# Varying an antibody Fv against archaeal ribonuclease P protein component 1

The starting design was an antibody Fv directed at archaeal ribonuclease P protein component 1, and it sat across several of the target's strands and adjoining loops. All structures and outcomes here were computed by predicting each complex and scoring its interface, and none was measured.

Target: MITPYNILRHELIGLDVEIVEASNPSLVGVKGRVVDETRNTLIIEKSNGKEIVVPKDIAVFKFKLGDNKYVKVIGSLLIGRPEDRLKRKIKNIYPY

Starting design: VH: QVQLQESGPGLVKPSETLSLTCTVSGFDIEYNAIHWVRQAPGKGLEWLGVIYVGDITEYNTPFTSRLTISVDTSKNQFSLKLSSVTAADTAVYYCARQVGTALAHWGQGTLVTVSS VL: EIVLTQSPDFQSVTPKEKVTITCRASQSVSKNLHWYQQKPDQSPKLLIKHASTLVSGIPSRFSGSGSGTDFTLTINSLEAEDAATYYCQQSYDLPWTFGQGTKLEIK

This is the structural model for those sequences.
Amino acid sequence: MITPYNILRHELIGLDVEIVEASNPSLVGVKGRVVDETRNTLIIEKSNGKEIVVPKDIAVFKFKLGDNKYVKVIGSLLIGRPEDRLKRKIKNIYPY
Amino acid sequence: QVQLQESGPGLVKPSETLSLTCTVSGFDIEYNAIHWVRQAPGKGLEWLGVIYVGDITEYNTPFTSRLTISVDTSKNQFSLKLSSVTAADTAVYYCARQVGTALAHWGQGTLVTVSS
Amino acid sequence: EIVLTQSPDFQSVTPKEKVTITCRASQSVSKNLHWYQQKPDQSPKLLIKHASTLVSGIPSRFSGSGSGTDFTLTINSLEAEDAATYYCQQSYDLPWTFGQGTKLEIK
């Protein structure tokens, strides 16, 4: 079960996501589902089926965890895969 | 259908700037990552860099001082400039489109020879 | 930087035989490893993505396996048109890197 307190330690593939802040303003409001990730990028599939490649460290992401449950995560905290993220203390994660 | 095509001069003199374009069609240029990869004659593939959404670039370490990758969305073109070239920069240059985390679509490549 | 080492560098193979090419990464790349085929004077063609997913349109005699640091490309029952150079490539971390290549020839 993914929670706001363990999201850094969880695989992100399959989560609904929205970009809520970004260094490029045109990215704000982009919504979709995480379909892949690398150490430093998320691959988000939008509702029209098209993919967007987003560097993690340029954005703040809002992930849907359940009905009316969301978490906002500063993207630089998502660098790496879950095993790399397990080494980090949880901070700068805010329940939405 | 997705198409990518590299173009530019086939011959560049040493110390000058190599300049290439990649003309694309069949996908949304604004939201895609385009990579540049080169291959010296008889050698393997070498990743040069990428341009992400928002004109954010990342370059392979040896090229950080010489390489510029850019995009012109009005022309559906990506560009590569490599300054201060030597014979070691002689290669076939490819642009490639990332789908997922793989390089799914490649241009045909263009040979650039650096010679006096 | 993540180094990918392929084995063998070169192999001459009789048609219909099984071919196995390995790729070892200097550190874990999870499943972010892909295989490409390159024939002479052609651009690379993606064969296998995410270690084991066969790309649409690629013959089923091609398969991939592995995760982490050790990966294998297999060609079951080699065909003459499979003579090419094969590359593995990791997309886990920047810079993206390729293996040195494996050239397959037909006896």
């Amino acid at each position: 079960m993914i929670t706001p307190y363990n999201i850094l330690r969880h695989e992100l593939i399959g989560l609904d996501v929205e970009i809520v802040e970004a260094s490029n303003p045109s990215l704000v409001g982009v919504k979709g589902r995480v379909v892949d990730e690398t150490r430093n990028t998320l691959i988000i599939e939008k509702s029209n089926g098209k993919e967007i490649v987003v560097p993690k460290d340029i954005a703040v992401f809002k992930f849907k965890l359940g009905d009316n449950k969301y978490v906002k995560v500063i993207g630089s905290l998502l660098i790496g895969r879950p095993e790399d993220r397990l080494k980090r203390k949880i901070k700068n994660i805010y329940p939405y | 259908q997705v198409q990518l095509q590299e173009s530019g001069p086939g011959l560049v003199k040493p110390s000058e700037t190599l300049s290439l374009t990649c003309t694309v069609s069949g996908f949304d240029i604004e939201y895609n990552a385009i990579h540049w990869v080169r291959q010296a004659p008889g050698k393997g593939l070498e990743w040069l860099g990428v341009i992400y959404v928002g004109d954010i670039t990342e370059y392979n370490t040896p090229f950080t001082s010489r390489l510029t990758i850019s995009v012109d969305t009005s022309k559906n073109q990506f560009s590569l400039k490599l300054s201060s070239v030597t014979a070691a920069d002689t290669a076939v240059y490819y642009c490639a489109r990332q789908v997922g985390t793989a390089l799914a679509h490649w241009g045909q490549g263009t040979l650039v020879t650096v010679s006096s | 930087e993540i180094v990918l080492t392929q084995s063998p560098d070169f192999q001459s193979v009789t048609p219909k035989e099984k071919v196995t090419i390995t790729c070892r990464a200097s550190q874990s790349v999870s499943k972010n490893l892909h295989w490409y085929q390159q024939k002479p004077d052609q651009s690379p063609k993606l064969l296998i993505k995410h270690a084991s997913t066969l790309v649409s349109g690629i013959p089923s005699r091609f398969s991939g396996s592995g995760s982490g640091t050790d990966f294998t490309l297999t060609i079951n029952s080699l065909e003459a048109e499979d003579a090419a150079t094969y590359y593995c490539q990791q997309s886990y971390d920047l810079p993206w890197t390729f293996g040195q290549g494996t050239k397959l020839e037909i006896k």

HC and LC mark the binder's heavy and light chains, each numbered sequentially rather than by an antibody scheme. The HC loops covered a hydrophobic patch formed by target Leu27, Ile52, Val53, Pro55 and Ile58, while HC Thr101 rested against target Asp36, Thr38 and Ile43. The LC followed target residues Asp36 to Asn40, with LC Tyr92 also reaching target Arg81 and Asp84.

## Step 1: HC Tyr31Glu and LC Asn32His

HC Tyr31, which lay against target Ile52, became glutamate. LC Asn32, hydrogen-bonded to the backbone of target Glu37, became histidine. The pair was predicted to strengthen binding over the start, and both changes were carried forward.

HC Glu31 formed a salt bridge with target Lys46, while LC His32 kept the backbone bond and added packing against target Thr38. The backbone of HC Gly54 also bonded to target Asn24, though some packing was lost elsewhere. Either the charge pairing or the histidine's fit could account for the gain.

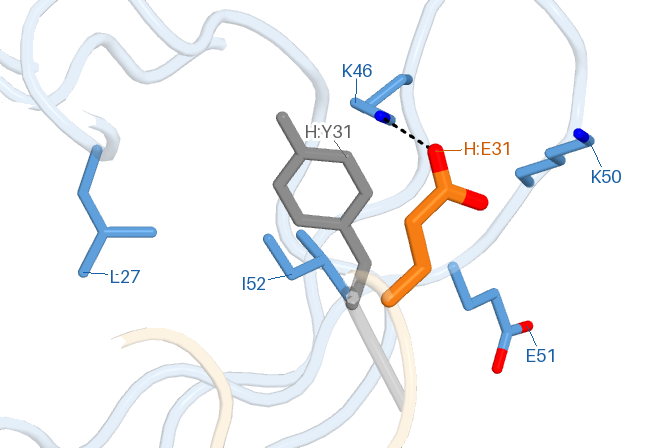
HC Tyr31Glu near target Lys46 and Ile52, with the old side chain gray, the new one orange and target residues blue. Throughout, dashed lines are the polar contacts of just the one model drawn; the discussion ignores those that don't recur across predictions.

## Step 2: HC Tyr52Met and LC Tyr92Leu

Methionine replaced HC Tyr52, which touched target Thr41, Val53 and Pro55. Leucine replaced LC Tyr92, whose side chain met target Thr38, Arg39 and Arg81 and hydrogen-bonded to Asp84. The modelled interaction got far weaker, so both tyrosines stayed.

HC Met52 no longer reached target Thr41. LC Leu92 kept only its backbone bond to target Arg39 and its contact with Arg81. The broad rings and the LC tyrosine's hydroxyl probably supplied a fit that these replacements could not, and a new salt bridge from HC Asp28 to target Lys50 did not compensate.

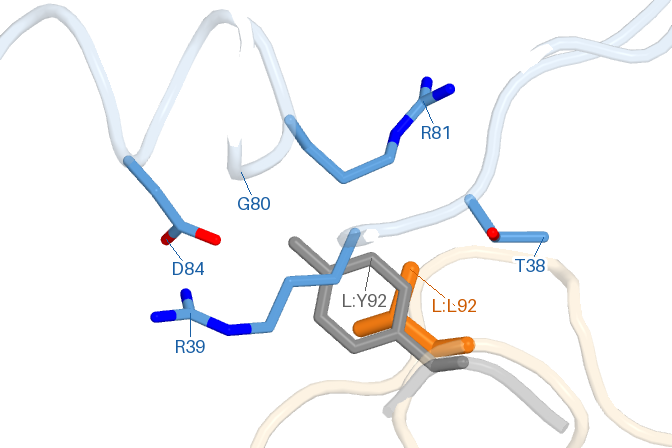
LC Tyr92Leu among target Thr38, Arg39, Arg81 and Asp84.

## Step 3: HC Thr101Met and LC Ser30Glu

HC Thr101, nestled against target Thr38 and Ile43, became methionine, and LC Ser30, which grazed target Arg81, became glutamate. By the score, this variant was far inferior to the best design so far and was dropped.

The complex could not be modelled with confidence, so no contacts explain the result. A longer side chain may have fitted poorly at HC position 101.

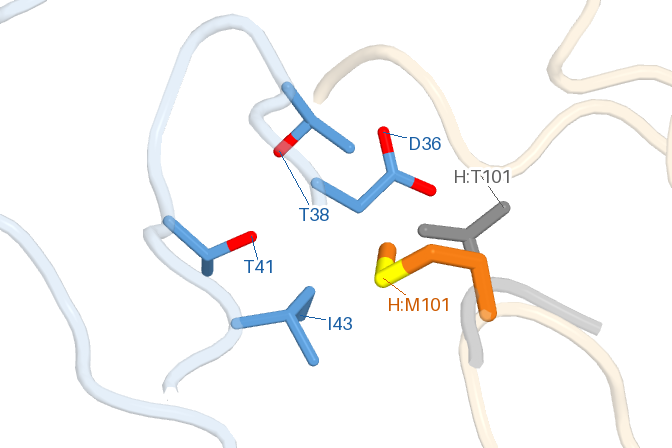
HC Thr101Met with target Asp36, Thr38, Thr41 and Ile43.

## Step 4: HC Ile34Leu and HC Val53Pro

HC Ile34, which had no consistent contact with the target, became leucine. HC Val53, which touched target Leu27 and Ile52, became proline. The result was superior by the score and became the best design so far.

HC Pro53 retained only the contact with target Ile52, and HC Leu34 stayed out of the interface. Elsewhere, LC Lys31 gained a salt bridge to target Asp36. The benefit may have been indirect, through loop shape or packing within the antibody, but the local contacts did not explain it.

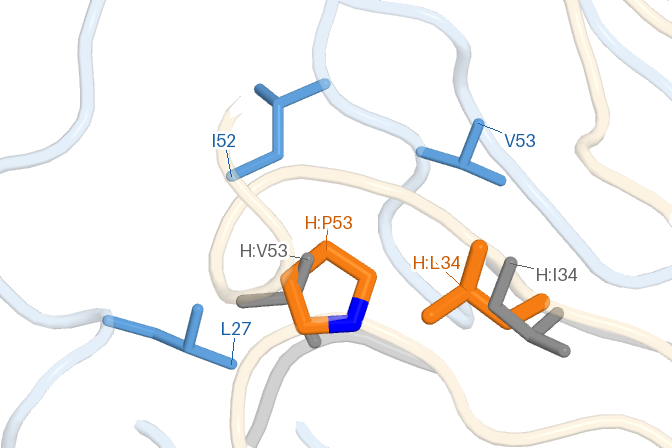
HC Val53Pro and HC Ile34Leu, with target Leu27, Ile52 and Val53.

## Step 5: HC Ile56Phe and LC Ser91Tyr

Phenylalanine took the place of HC Ile56, which rested on target Pro55 and Ile58, and tyrosine replaced LC Ser91, at the edge of target Thr38. Together they were predicted to weaken binding, and neither was kept.

HC Phe56 additionally reached target Asn24 and Leu27, while LC Tyr91 gained nothing. Despite some gains elsewhere, the LC lost its links from Lys31 to target Asp36 and from His32 to target Glu37, and HC Thr101 left target Ile43. The added bulk may have shifted how the Fv sat.

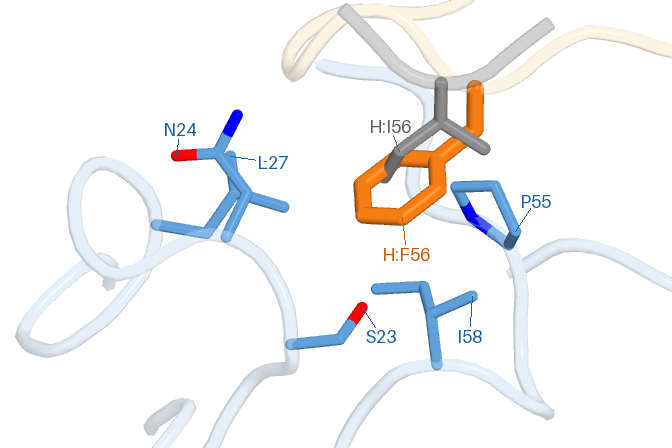
HC Ile56Phe near target Asn24, Leu27, Pro55 and Ile58.

## Step 6: HC Ala33Leu and HC Gly100Asp

HC Ala33, in contact with target Val53, became leucine. HC Gly100, which skimmed target Ile43, Glu51 and Val53, became aspartate. Predicted binding weakened sharply, and the pair was set aside.

No reliable placement of the Fv emerged. Leucine may have needed too much room, or aspartate may have been repelled by target Glu51.

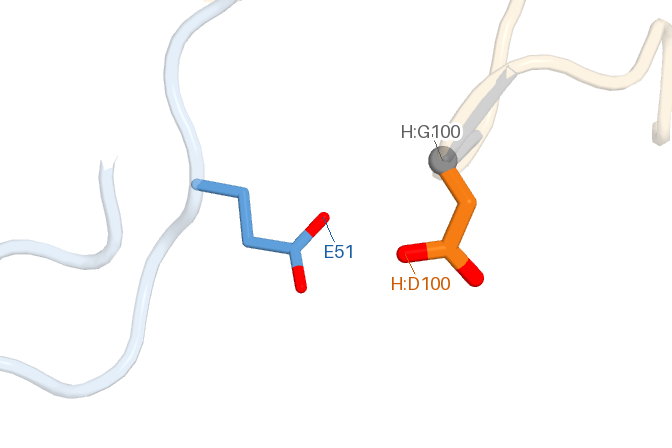
HC Gly100Asp near target Glu51, with the variant laid onto the earlier design's pose.

## Step 7: HC Glu31Tyr and LC Lys31Arg

HC Glu31, salt-bridged to target Lys46, returned to tyrosine, while LC Lys31, salt-bridged to target Asp36, became arginine. The variant proved far inferior by the score, leaving the best design so far unchanged.

Its pose was too uncertain to show contacts. Tyrosine could not have kept the charge pairing with target Lys46, but arginine's bulkier end may also have mattered.

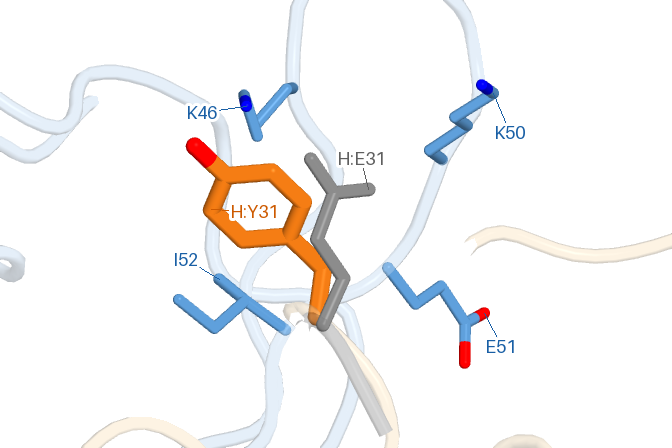
HC Glu31Tyr with target Lys46, Lys50, Glu51 and Ile52.

## Step 8: HC Pro53Ile and LC Ser30Arg

Isoleucine replaced HC Pro53, which lay on target Ile52, and arginine replaced LC Ser30, just within reach of target Arg81. The modelled interaction stayed about the same, and the changes were not adopted.

HC Ile53 touched both target Leu27 and Ile52, and LC Arg30 leaned on target Arg81, but the salt bridge from LC Lys31 to target Asp36 disappeared. These gains and losses may have cancelled.

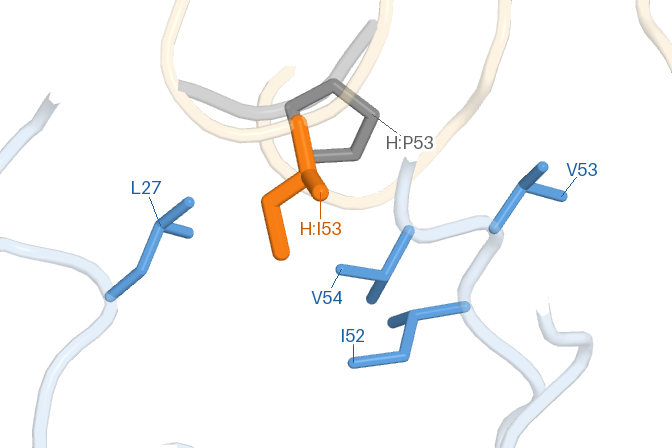
HC Pro53Ile beside target Leu27 and Ile52.

## Step 9: HC Thr101Tyr and LC Leu94Tyr

Tyrosine replaced both HC Thr101, which touched target Thr38 and Ile43, and LC Leu94, which held target Asn40 through packing and a backbone hydrogen bond. Binding was predicted to weaken, so the earlier residues remained.

HC Tyr101 spread onto target Asp36 and Glu37 and hydrogen-bonded to Thr41, while LC Tyr94 preserved the leucine's contacts. These contacts did not explain the decline, though fitting large rings or burying acidic groups may have carried a cost.

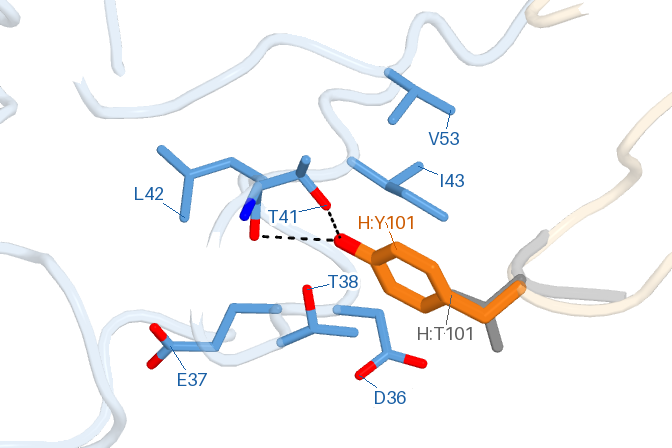
HC Thr101Tyr among target Asp36, Glu37, Thr38, Thr41 and Ile43.

## Step 10: LC Ser91Arg and LC Leu94Thr

LC Ser91, which brushed target Thr38, became arginine, and LC Leu94, set against target Asn40, became threonine. The modelled interaction became much weaker, and both changes were discarded.

The prediction gave no dependable binding pose. Both larger residues tried at LC position 91 appeared in inferior variants, which suggests limited room, although neither was tried alone.

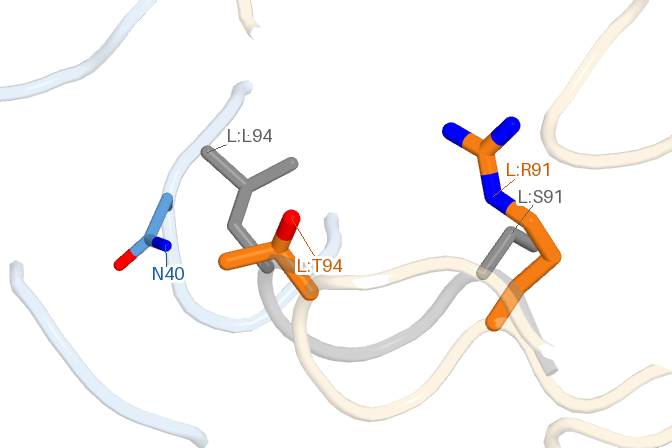
LC Leu94Thr and LC Ser91Arg, with target Asn40.

## Step 11: HC Glu58Arg and LC Asp93Thr

HC Glu58, close to the similarly charged target Asp57, became arginine. LC Asp93, which lay against target Arg39, became threonine. This pair was predicted to strengthen binding and joined the changes from steps 1 and 4 in the best design so far.

HC Arg58 formed a salt bridge with target Asp57. LC Thr93 stayed against target Arg39 and added a hydrogen bond to Asn40. Turning a repulsion into an attraction was a likely contributor, and the new bond may have helped.

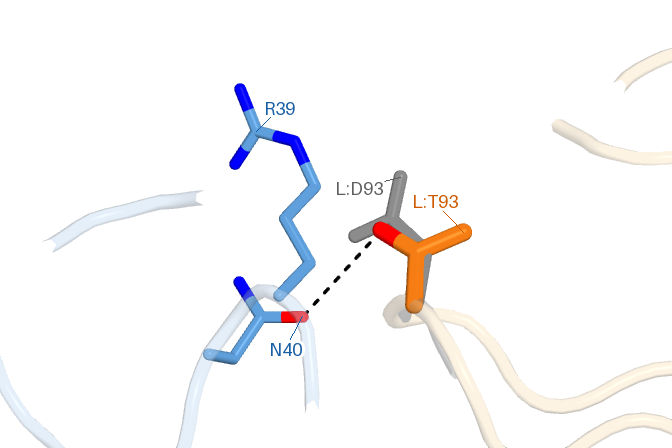
LC Asp93Thr beside target Arg39 and Asn40.

## Step 12: HC Gln98Arg and LC Thr93Ile

Arginine replaced HC Gln98, which scarcely met target Val53. Isoleucine replaced LC Thr93, which touched target Arg39 and bonded to Asn40. The result was far inferior by the score and was not kept.

HC Arg98 packed against target Val53 and hydrogen-bonded to Thr41, while LC Ile93 lost the bond to target Asn40. That loss, or a charge placed beside a hydrophobic surface, could have caused the drop.

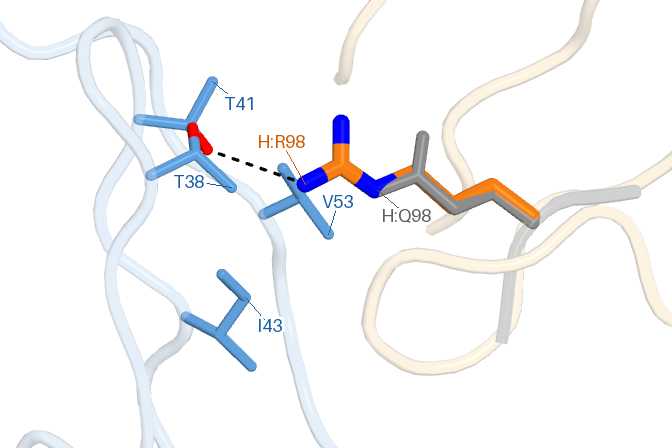
HC Gln98Arg near target Thr38, Thr41, Ile43 and Val53.

## Step 13: HC Asp55Arg and LC Thr93Asp

HC Asp55, in marginal contact with target Asn24, became arginine. LC Thr93, engaged with target Arg39 and Asn40, returned to aspartate. Predicted binding was essentially unchanged, and the step 11 design stood.

HC Arg55 remained peripheral. LC Asp93 kept the threonine's contacts and added a salt bridge to target Arg39, while LC Leu94 lost its packing against target Asn40. Either polar residue seemed acceptable at LC position 93.

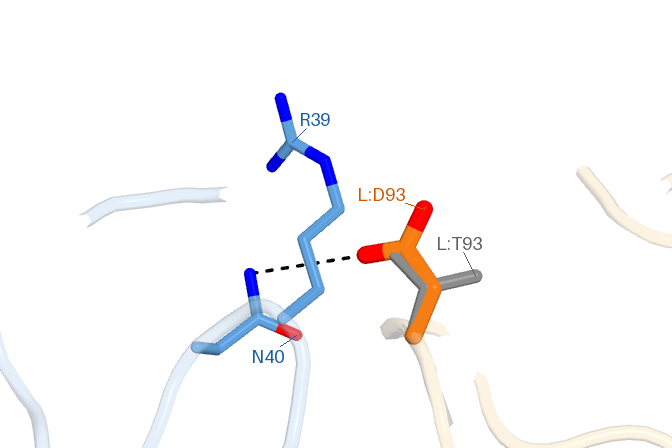
LC Thr93Asp with target Arg39 and Asn40.

## Step 14: HC Glu30Asp and LC Thr93Asp

Aspartate replaced both HC Glu30, which had no lasting target contact, and LC Thr93, the partner of target Arg39 and Asn40. The variant was roughly level by the score, and neither change was carried forward.

HC Asp30 stayed clear of the target, although nearby HC Asp28 paired with target Lys50. LC Asp93 again bonded to target Asn40 and salt-bridged to Arg39. Restoring this aspartate twice without an evident cost suggests that HC Glu58Arg mattered more in step 11, though no variant isolated it.

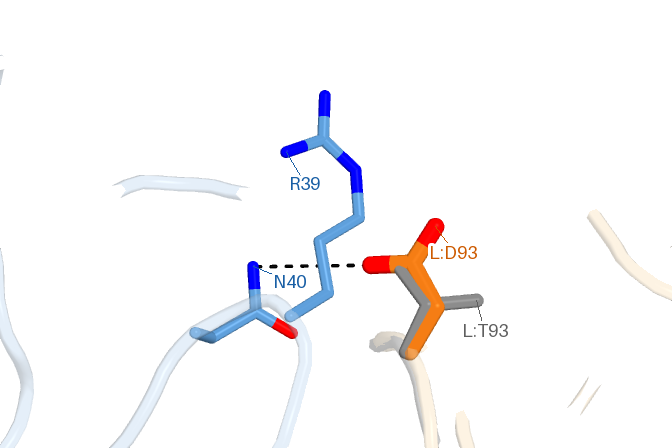
LC Thr93Asp next to target Arg39 and Asn40.

## Step 15: HC Pro53Phe and HC Gln98Met

HC Pro53, resting on target Ile52, became phenylalanine, and HC Gln98, at the fringe of target Val53, became methionine. The modelled interaction got weaker, and the pair was dropped.

HC Phe53 covered target Leu27, Ile52, Val53 and Val54 and bonded through its backbone to Asn24, while HC Met98 met target Val53. However, HC Glu31 lost target Lys46, HC Ala33 lost target Val53, and HC Tyr52 lost target Thr41. The new packing probably displaced more useful contacts.

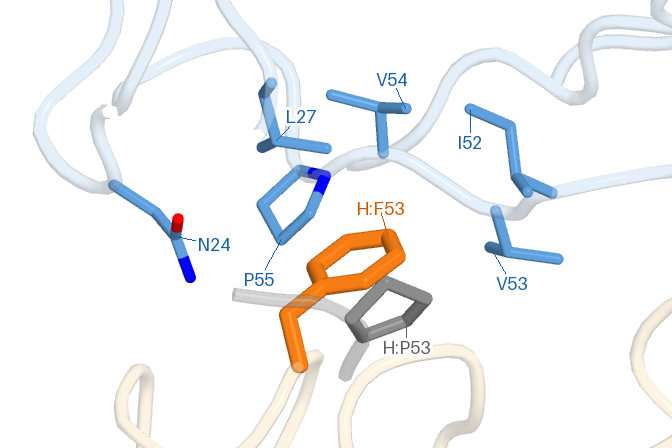
HC Pro53Phe among target Asn24, Leu27, Ile52, Val53 and Val54.

## The resulting design

The step 11 design ranked highest overall. It was far superior to the start by the score, and its interface was confidently predicted. It carried HC Tyr31Glu, Ile34Leu, Val53Pro and Glu58Arg, together with LC Asn32His and Asp93Thr.

Final design: VH: QVQLQESGPGLVKPSETLSLTCTVSGFDIEENALHWVRQAPGKGLEWLGVIYPGDITRYNTPFTSRLTISVDTSKNQFSLKLSSVTAADTAVYYCARQVGTALAHWGQGTLVTVSS VL: EIVLTQSPDFQSVTPKEKVTITCRASQSVSKHLHWYQQKPDQSPKLLIKHASTLVSGIPSRFSGSGSGTDFTLTINSLEAEDAATYYCQQSYTLPWTFGQGTKLEIK

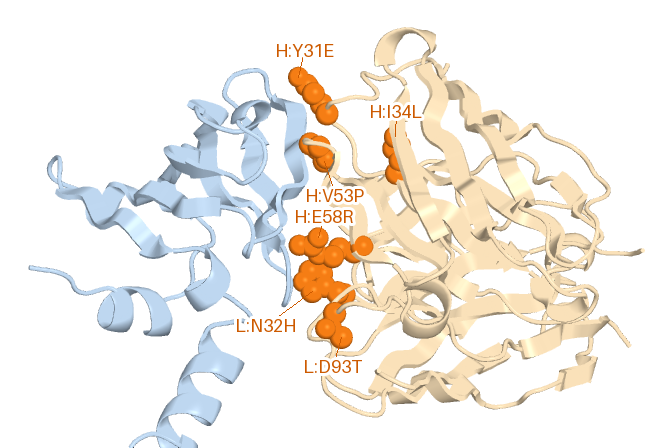
The whole final complex, with the target pale blue, the binder pale orange and the side chains that differ from the start as orange spheres.

## What this target wants from a binder

Because changes came in pairs, the preferences of single positions are inferences. The predictions favored complementary charges, with glutamate at HC position 31 facing target Lys46 and arginine at HC position 58 facing target Asp57. They also favored keeping HC Tyr52 over target Thr41, Val53 and Pro55, and LC Tyr92 against target Thr38, Arg39, Arg81 and Asp84.

On the hydrophobic patch, modest nonpolar side chains fared best: HC Ala33 on target Val53, proline or isoleucine at HC position 53 on target Ile52, and HC Ile56 on target Pro55 and Ile58. Compact HC Thr101 suited target Thr38 and Ile43. Along target Glu37 to Asn40, the models favored LC His32, LC Leu94 and a hydrogen-bonding threonine or aspartate at LC position 93.

The predictions argued against swapping the two tyrosines for nonaromatic residues, putting aromatic rings at HC positions 53 and 56, or replacing HC Gln98 with arginine or methionine. They also disfavored enlarging HC Ala33, HC Gly100, HC Thr101 or LC Ser91. Larger side chains often touched more of this target while predicted binding fell.